# Binding the strand edge of a bacterial toxin

The site on this bacterial toxin posed a mixed chemical problem. Its strands placed greasy isoleucine, valine and phenylalanine side chains beside acidic residues and exposed backbone groups, so a binder had to cover nonpolar surface without leaving the polar atoms unpaired.

Target sequence, possibly one domain of the toxin: MRFNWNNEKNEKLKKTRGISFEDIVIAAENGNILDILENKSKEYKNQVILAVKFKNYIYAVPTVITENEFFLKTIFPSRKLTAKYLN

Starting design, a 72-residue minibinder with four helices: QEEELSPADRRLLREIERAFERDPRAARRAARRAFGRLSESILAILRRFADRLSPRALYSLARYLAEQEARQ

Predicted starting complex, target first:
Amino acid sequence: MRFNWNNEKNEKLKKTRGISFEDIVIAAENGNILDILENKSKEYKNQVILAVKFKNYIYAVPTVITENEFFLKTIFPSRKLTAKYLN
Amino acid sequence: QEEELSPADRRLLREIERAFERDPRAARRAARRAFGRLSESILAILRRFADRLSPRALYSLARYLAEQEARQ
Repeated sequence: MRFNWNNEKNEKLKKTRGISFEDIVIAAENGNILDILENKSKEYKNQVILAVKFKNYIYAVPTVITENEFFLKTIFPSRKLTAKYLN
Repeated sequence: QEEELSPADRRLLREIERAFERDPRAARRAARRAFGRLSESILAILRRFADRLSPRALYSLARYLAEQEARQ
């Protein structure tokens, strides 16, 4: 297992945003983790943001990286990243 | 992130991206080899995740980890 997440959060994402952490895993396997960005937020130091292409849009996925896994925190759509990586 | 890359690093990234267009899995391995000057612990992380990341993402991860290590 190289990707992990909180299952309750995943169910909320499916219901509220129509995307899941499983979609991120599939995207990774298809080469659609396009970039990794440093998260400069003081609240989320030591986290990166995955720039993930899904259905012609870019999602930002805050992630904690350890030696054994990417722990996926949440998924949100990003107009800024979409403009940067798809236009 | 991309605007902070040196000219040499941008050339390397473009070469990795061209290799990716030919064979994505081999390109990810090639990107890891190109960064072989990184510490062994960073290389272990990159090897573990290389087949899940685009060449650009792998390069960005390598740079992030190297910068974190330098802050210690």

Every structure and outcome here was computed by a prediction model, and none was measured in an assay.

In the starting model, the binder's third helix lay against the target's N-terminus and Phe70. Binder Leu53 and Ser54, in the following loop, met the target around Ile33, and the fourth helix ran along target Asp35, Ile36 and Glu38.

## The third and fourth helices

F49E+R56L+E67V gave a much lower predicted affinity. Binder Phe49 had rested against target Arg2, Glu69 and Phe70, and binder Arg56 against target Asp35. The variant could not be placed reliably, but putting a carboxylate beside Glu69 and removing a positive charge beside Asp35 may have outweighed any relief of the repulsion between binder Glu67 and target Glu38.

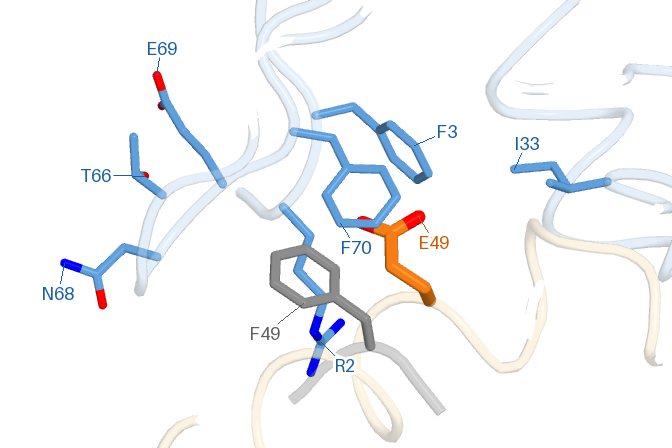
F49E overlaid on the earlier design's pose, with the old side chain gray, the new one orange, and target residues including Arg2, Glu69 and Phe70 blue. The close-ups each come from a single predicted structure, whose polar contacts are dashed; the text goes by what most predictions agree on, which may be fewer bonds.

Predicted affinity was also far lower for R56L+L61M+Y64H+Q68H. Binder Leu61 had covered target Ile36, and binder Tyr64 had leaned on target Glu38 and Val48. No dependable complex emerged, so poorer coverage by the smaller histidine and the more flexible methionine was only a possible cause.

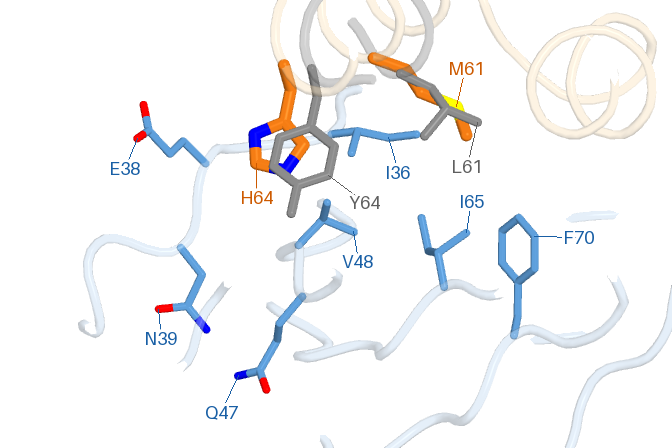
Y64H and L61M with target Ile36, Glu38, Val48 and Ile65.

F49T+R52Q+E67R raised predicted affinity and became the best design so far. Binder Arg67 formed a salt bridge with target Glu38, where two negative charges had previously faced each other. Binder Thr49 kept the contact with target Phe70 and exchanged Arg2 and Glu69 for Met1. Binder Gln52 hydrogen-bonded to the Met1 backbone, whereas arginine had lain against target Phe3 and Glu29.

Target Met1 also gained packing from binder Ile45 and a main-chain hydrogen bond with binder Arg48. Both the charge reversal and the refitted N-terminus plausibly helped, but their shares could not be separated.

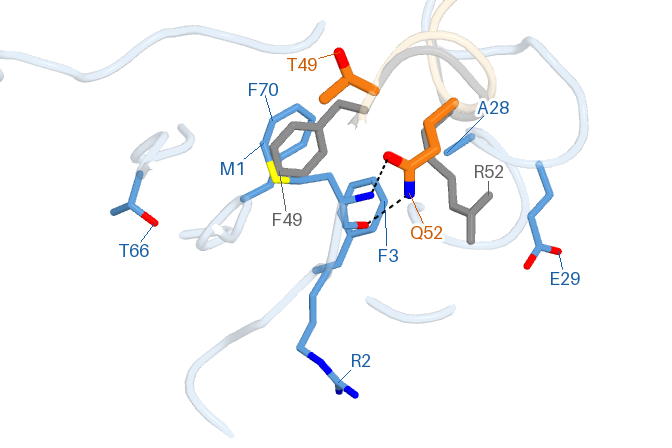
R52Q and F49T with target Met1, Phe3, Glu29 and Phe70.

## The scaffold behind the interface

Adding D23L+A31I+A50R+R71T made predicted affinity higher again, and these changes were carried forward. None of the four positions touched the target steadily before or after; binder Arg71 had already lost its original salt bridge to target Glu38. The contacts did not explain the gain.

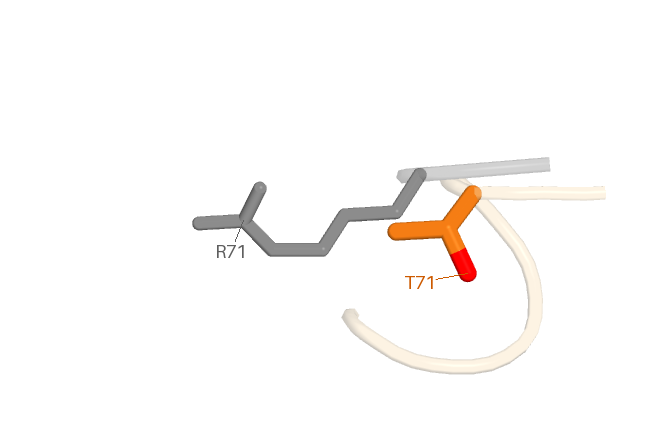
R71T, with no target residue near enough to be drawn.

With P7E+R10E+A34F, predicted affinity rose further, making this the best design so far. These positions also lacked steady target contacts, although binder Tyr64 gained a hydrogen bond to the backbone of target Asn46. An indirect effect on how the helices sat was possible.

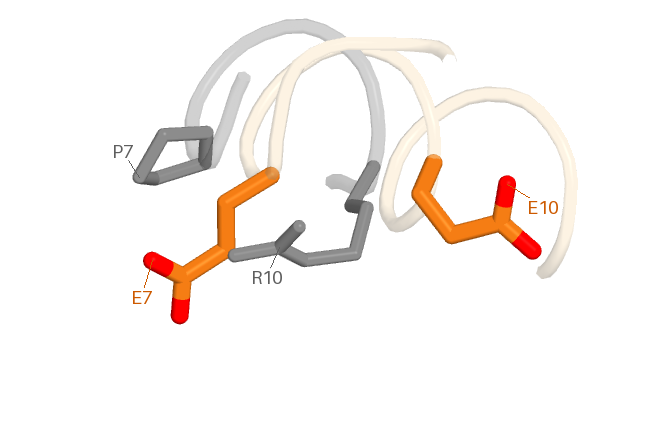
P7E and R10E, with no target residue within drawing range.

## The face along target Ile36 and Val48

Q52W+L61F+Y64N lowered predicted affinity sharply and left the binding position uncertain. Binder Gln52 had bonded to the backbone of target Met1, binder Leu61 had fitted against target Ile36 and Ile65, and binder Tyr64 had reached target Asn46 and Val48. The new rings may have crowded the first two sites, while asparagine was probably too short for the third.

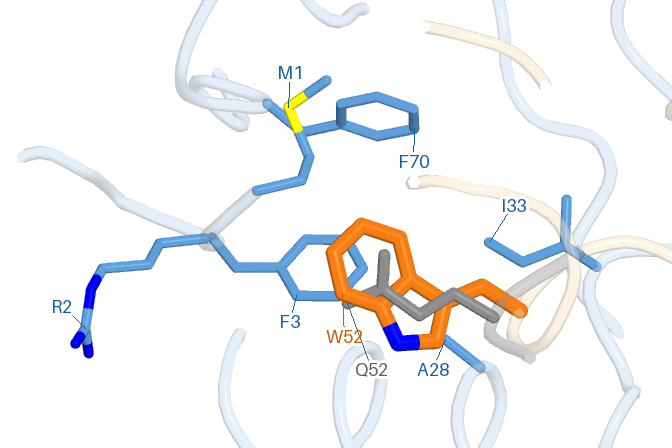
Q52W with target Met1, Phe3, Ala28 and Ile33.

For I45Q+R56K+Y64V+R67Y, predicted affinity fell far below that of the best design so far. The salt bridges disappeared: binder Lys56 did not hold target Asp35 as arginine had, and binder Tyr67 merely lay against target Glu38. Binder Val64 touched target Leu37, Glu38 and Val48 but lost the bond to Asn46, and binder Gln45 only grazed target Glu67, where isoleucine had packed. Packing apparently did not compensate for the lost polar pairs.

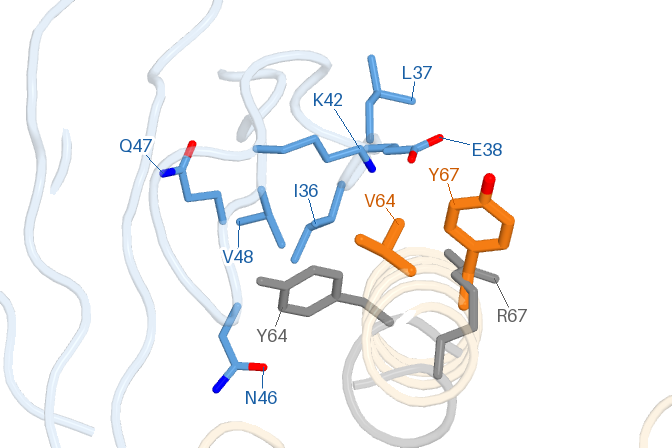
Y64V and R67Y with target Leu37, Glu38, Asn46 and Val48.

A much lower predicted affinity followed L53E+R56N+L61Q+R67Y. Binder Leu53 and Leu61 had together covered target Ile33, Ile36 and Ile65, a patch where polar replacements would shed water without finding good partners. The arginines that paired with target Asp35 and Glu38 were removed too. Either loss could explain why the model found no settled arrangement.

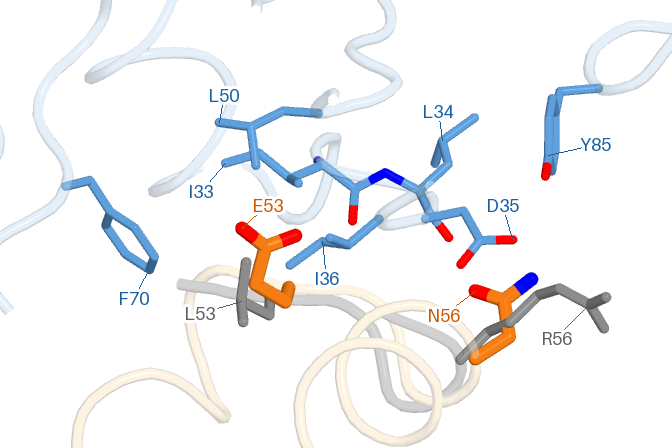
R56N and L53E overlaid on the earlier design's pose, with target Ile33, Asp35 and Ile36.

R48Q+S60T+Y64F+R67Y came out far lower in predicted affinity, with no trustworthy new contacts. Binder Arg48 had bonded to the backbones of target Met1 and Glu67, and binder Ser60 to target Asp35. Even the modest-looking changes carried possible costs, since threonine added a methyl group near target Ile36 and phenylalanine lacked the hydroxyl for bonding to target Asn46.

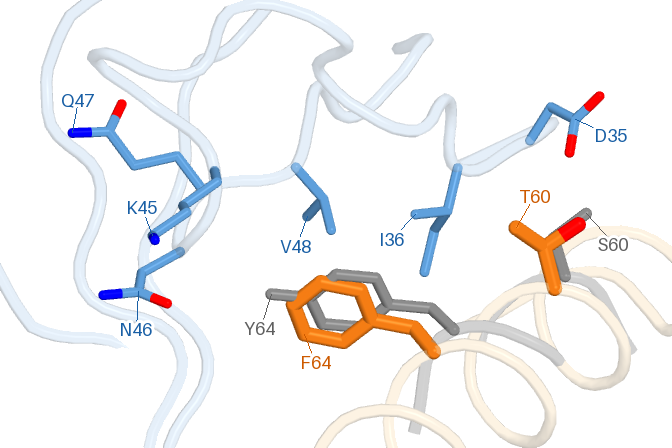
Y64F and S60T with target Asp35, Ile36, Asn46 and Val48.

## The loop at target Ile33 and its flanking helices

D51E+L53K+L61F sent predicted affinity much lower. Binder Asp51 had only brushed target Ala28, which made the two leucines the likelier source of the loss. Although the variant's placement was unresolved, lysine would have brought a charge onto target Ile33 and Ile36, and phenylalanine extra bulk against Ile36 and Ile65.

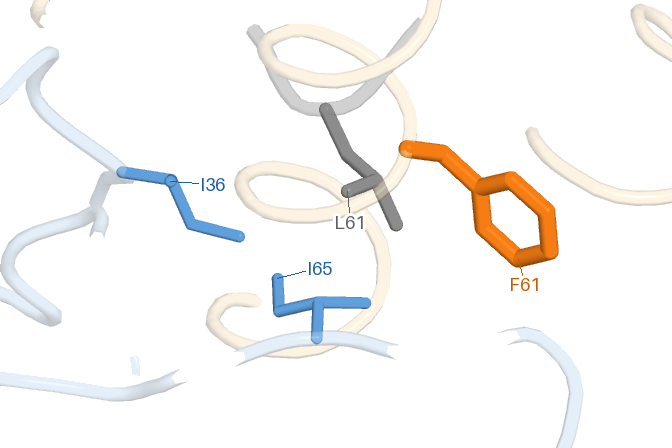
L61F overlaid on the earlier design's pose, with target Ile36 and Ile65.

Predicted affinity dropped steeply with I45H+R48N+L53W, and no clear binding mode remained. Tryptophan kept binder position 53 hydrophobic but may have been too large for leucine's place on target Ile33 and Ile36. The other changes replaced the binder side chains that had packed against target Glu67 and bonded to its backbone.

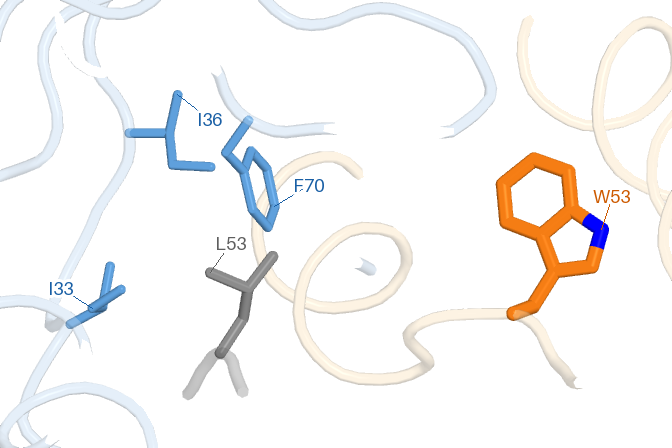
L53W overlaid on the earlier design's pose, with target Ile33, Ile36 and Phe70.

Q52R+L53V+Y64P+Q68N likewise had a far lower predicted affinity. Proline probably disturbed the binder's fourth helix as well as removing the ring that covered target Val48. Valine offered less reach toward target Ile33 and Ile36, and restoring binder Arg52 removed the glutamine that bonded to target Met1. The modelled complex was too uncertain to distinguish these causes.

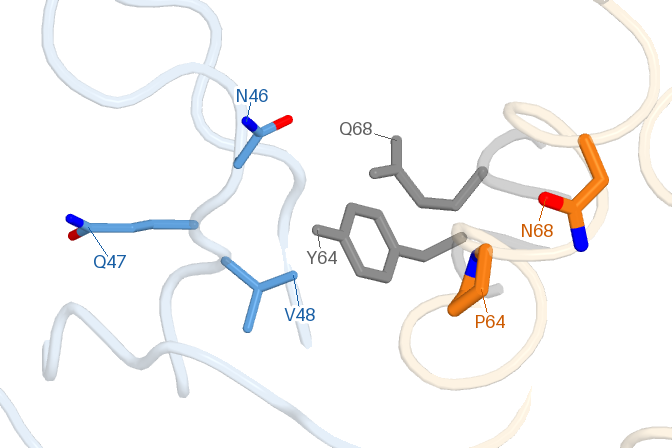
Y64P and Q68N overlaid on the earlier design's pose, with target Asn46, Gln47 and Val48.

After I16F+Y64R+Q68R, predicted affinity was much lower and the docking unreliable. Binder Ile16 had made no steady target contact, and binder Gln68 had scarcely reached target Asn46. That pointed to the loss of binder Tyr64, though phenylalanine could also have upset the binder's fold. Extra positive charge was not enough here, despite the site's acidic residues.

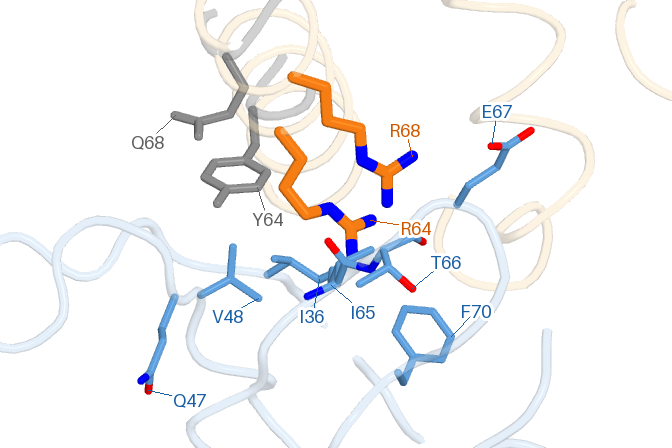
Y64R and Q68R overlaid on the earlier design's pose, with target Ile36, Val48, Ile65 and Glu67.

I45A+L53M+R67W+Q68F produced a large fall in predicted affinity. Methionine was a mild substitute for binder Leu53, but it came with a shortened side chain facing target Glu67 and the loss of the charge paired with target Glu38. With no credible pose and several changes at once, methionine's own effect remained unknown.

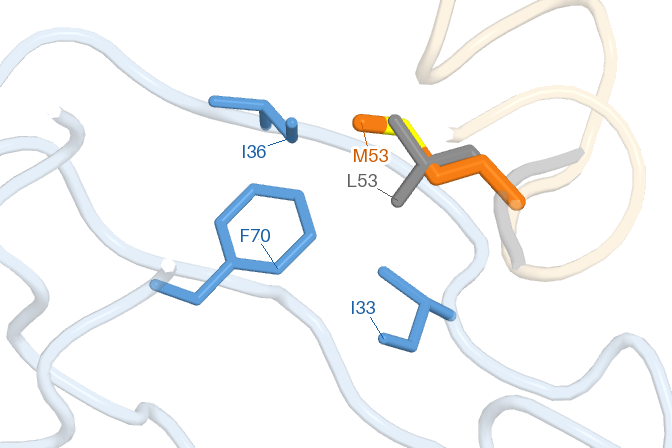
L53M overlaid on the earlier design's pose, with target Ile33, Ile36 and Phe70.

The neighbouring changes Q52N+L53T+S54A left predicted affinity far lower. Binder Ser54 had hydrogen-bonded to the backbones of target Ile33 and Leu34, and alanine could have kept only the main-chain bond to Ile33. Asparagine shortened the reach toward target Met1, and threonine offered less nonpolar surface than leucine. These remained inferences, as the new interface was poorly defined.

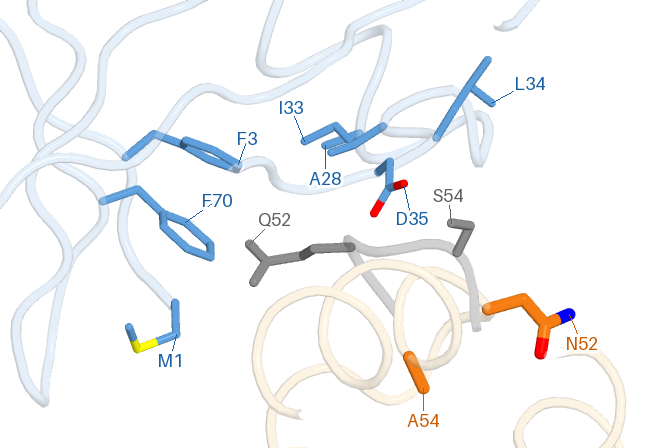
Q52N and S54A overlaid on the earlier design's pose, with target Met1, Phe3, Ile33 and Leu34.

## Around target Asp35

P24D+L43F+S60V lowered predicted affinity greatly. Of these binder positions, only 60 contacted the target steadily. Valine still lay against target Ile36 but could not replace serine's hydrogen bond to Asp35. Binder Ser54 also lost a bond to the backbone of target Ile33, while binder Ala57 gained contact with Ile36. The missing hydroxyl was a plausible cause, although the other changes might have shifted the fold.

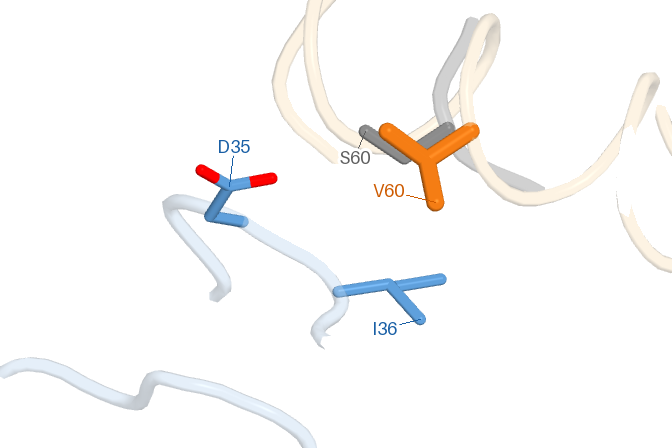
S60V with target Asp35 and Ile36.

Predicted affinity for A19Q+S54N+S60V+Y64F was much lower than for the best design so far. The variant removed the hydroxyls of binder Ser54, Ser60 and Tyr64, residues that had bonded to target Ile33 and Leu34, Asp35, and Asn46, respectively. It had no convincing placement, consistent with those bonds helping to align the binder.

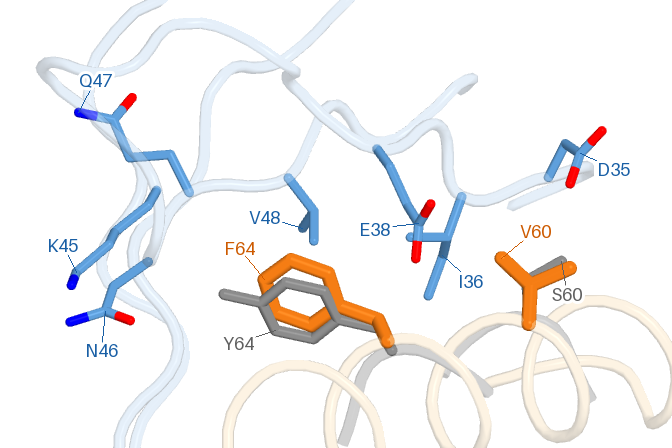
Y64F and S60V with target Asp35, Ile36, Asn46 and Val48.

## The whole interface

The best design overall combined F49T+R52Q+E67R, D23L+A31I+A50R+R71T and P7E+R10E+A34F. Its predicted affinity was far higher than that of the starting design, and its interface was modelled with confidence.

Final sequence: QEEELSEADERLLREIERAFERLPRAARRAIRRFFGRLSESILAILRRTRDQLSPRALYSLARYLARQEATQ

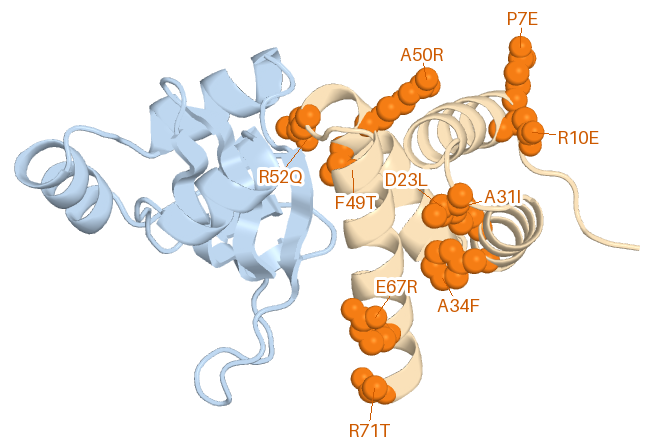
The final complex, with the target pale blue, the binder pale orange, and side chains that differ from the start as orange spheres.

The predictions favored a nonpolar centre, with binder Leu53 and Leu61 covering target Ile33, Ile36 and Ile65. Around it they favored hydroxyl-bearing binder residues: Ser54 at the target's Ile33 and Leu34 backbone, Ser60 at target Asp35, and Tyr64 spanning target Val48 and the Asn46 backbone. Binder Arg56 and Arg67 supplied positive partners for target Asp35 and Glu38. On the binder's third helix, Arg48, a small Thr49 and a neutral Gln52 gathered around target Met1, while Ile45 rested on target Glu67.

The predictions disfavored charged, polar or aromatic replacements for the central leucines, removal of the hydroxyls, and loss of the arginines facing the target's acids. Because every variant combined several changes, these preferences described a pattern rather than proof for any one residue. Scaffold positions were also worth varying, since some changes there raised predicted affinity without making steady contact with the target.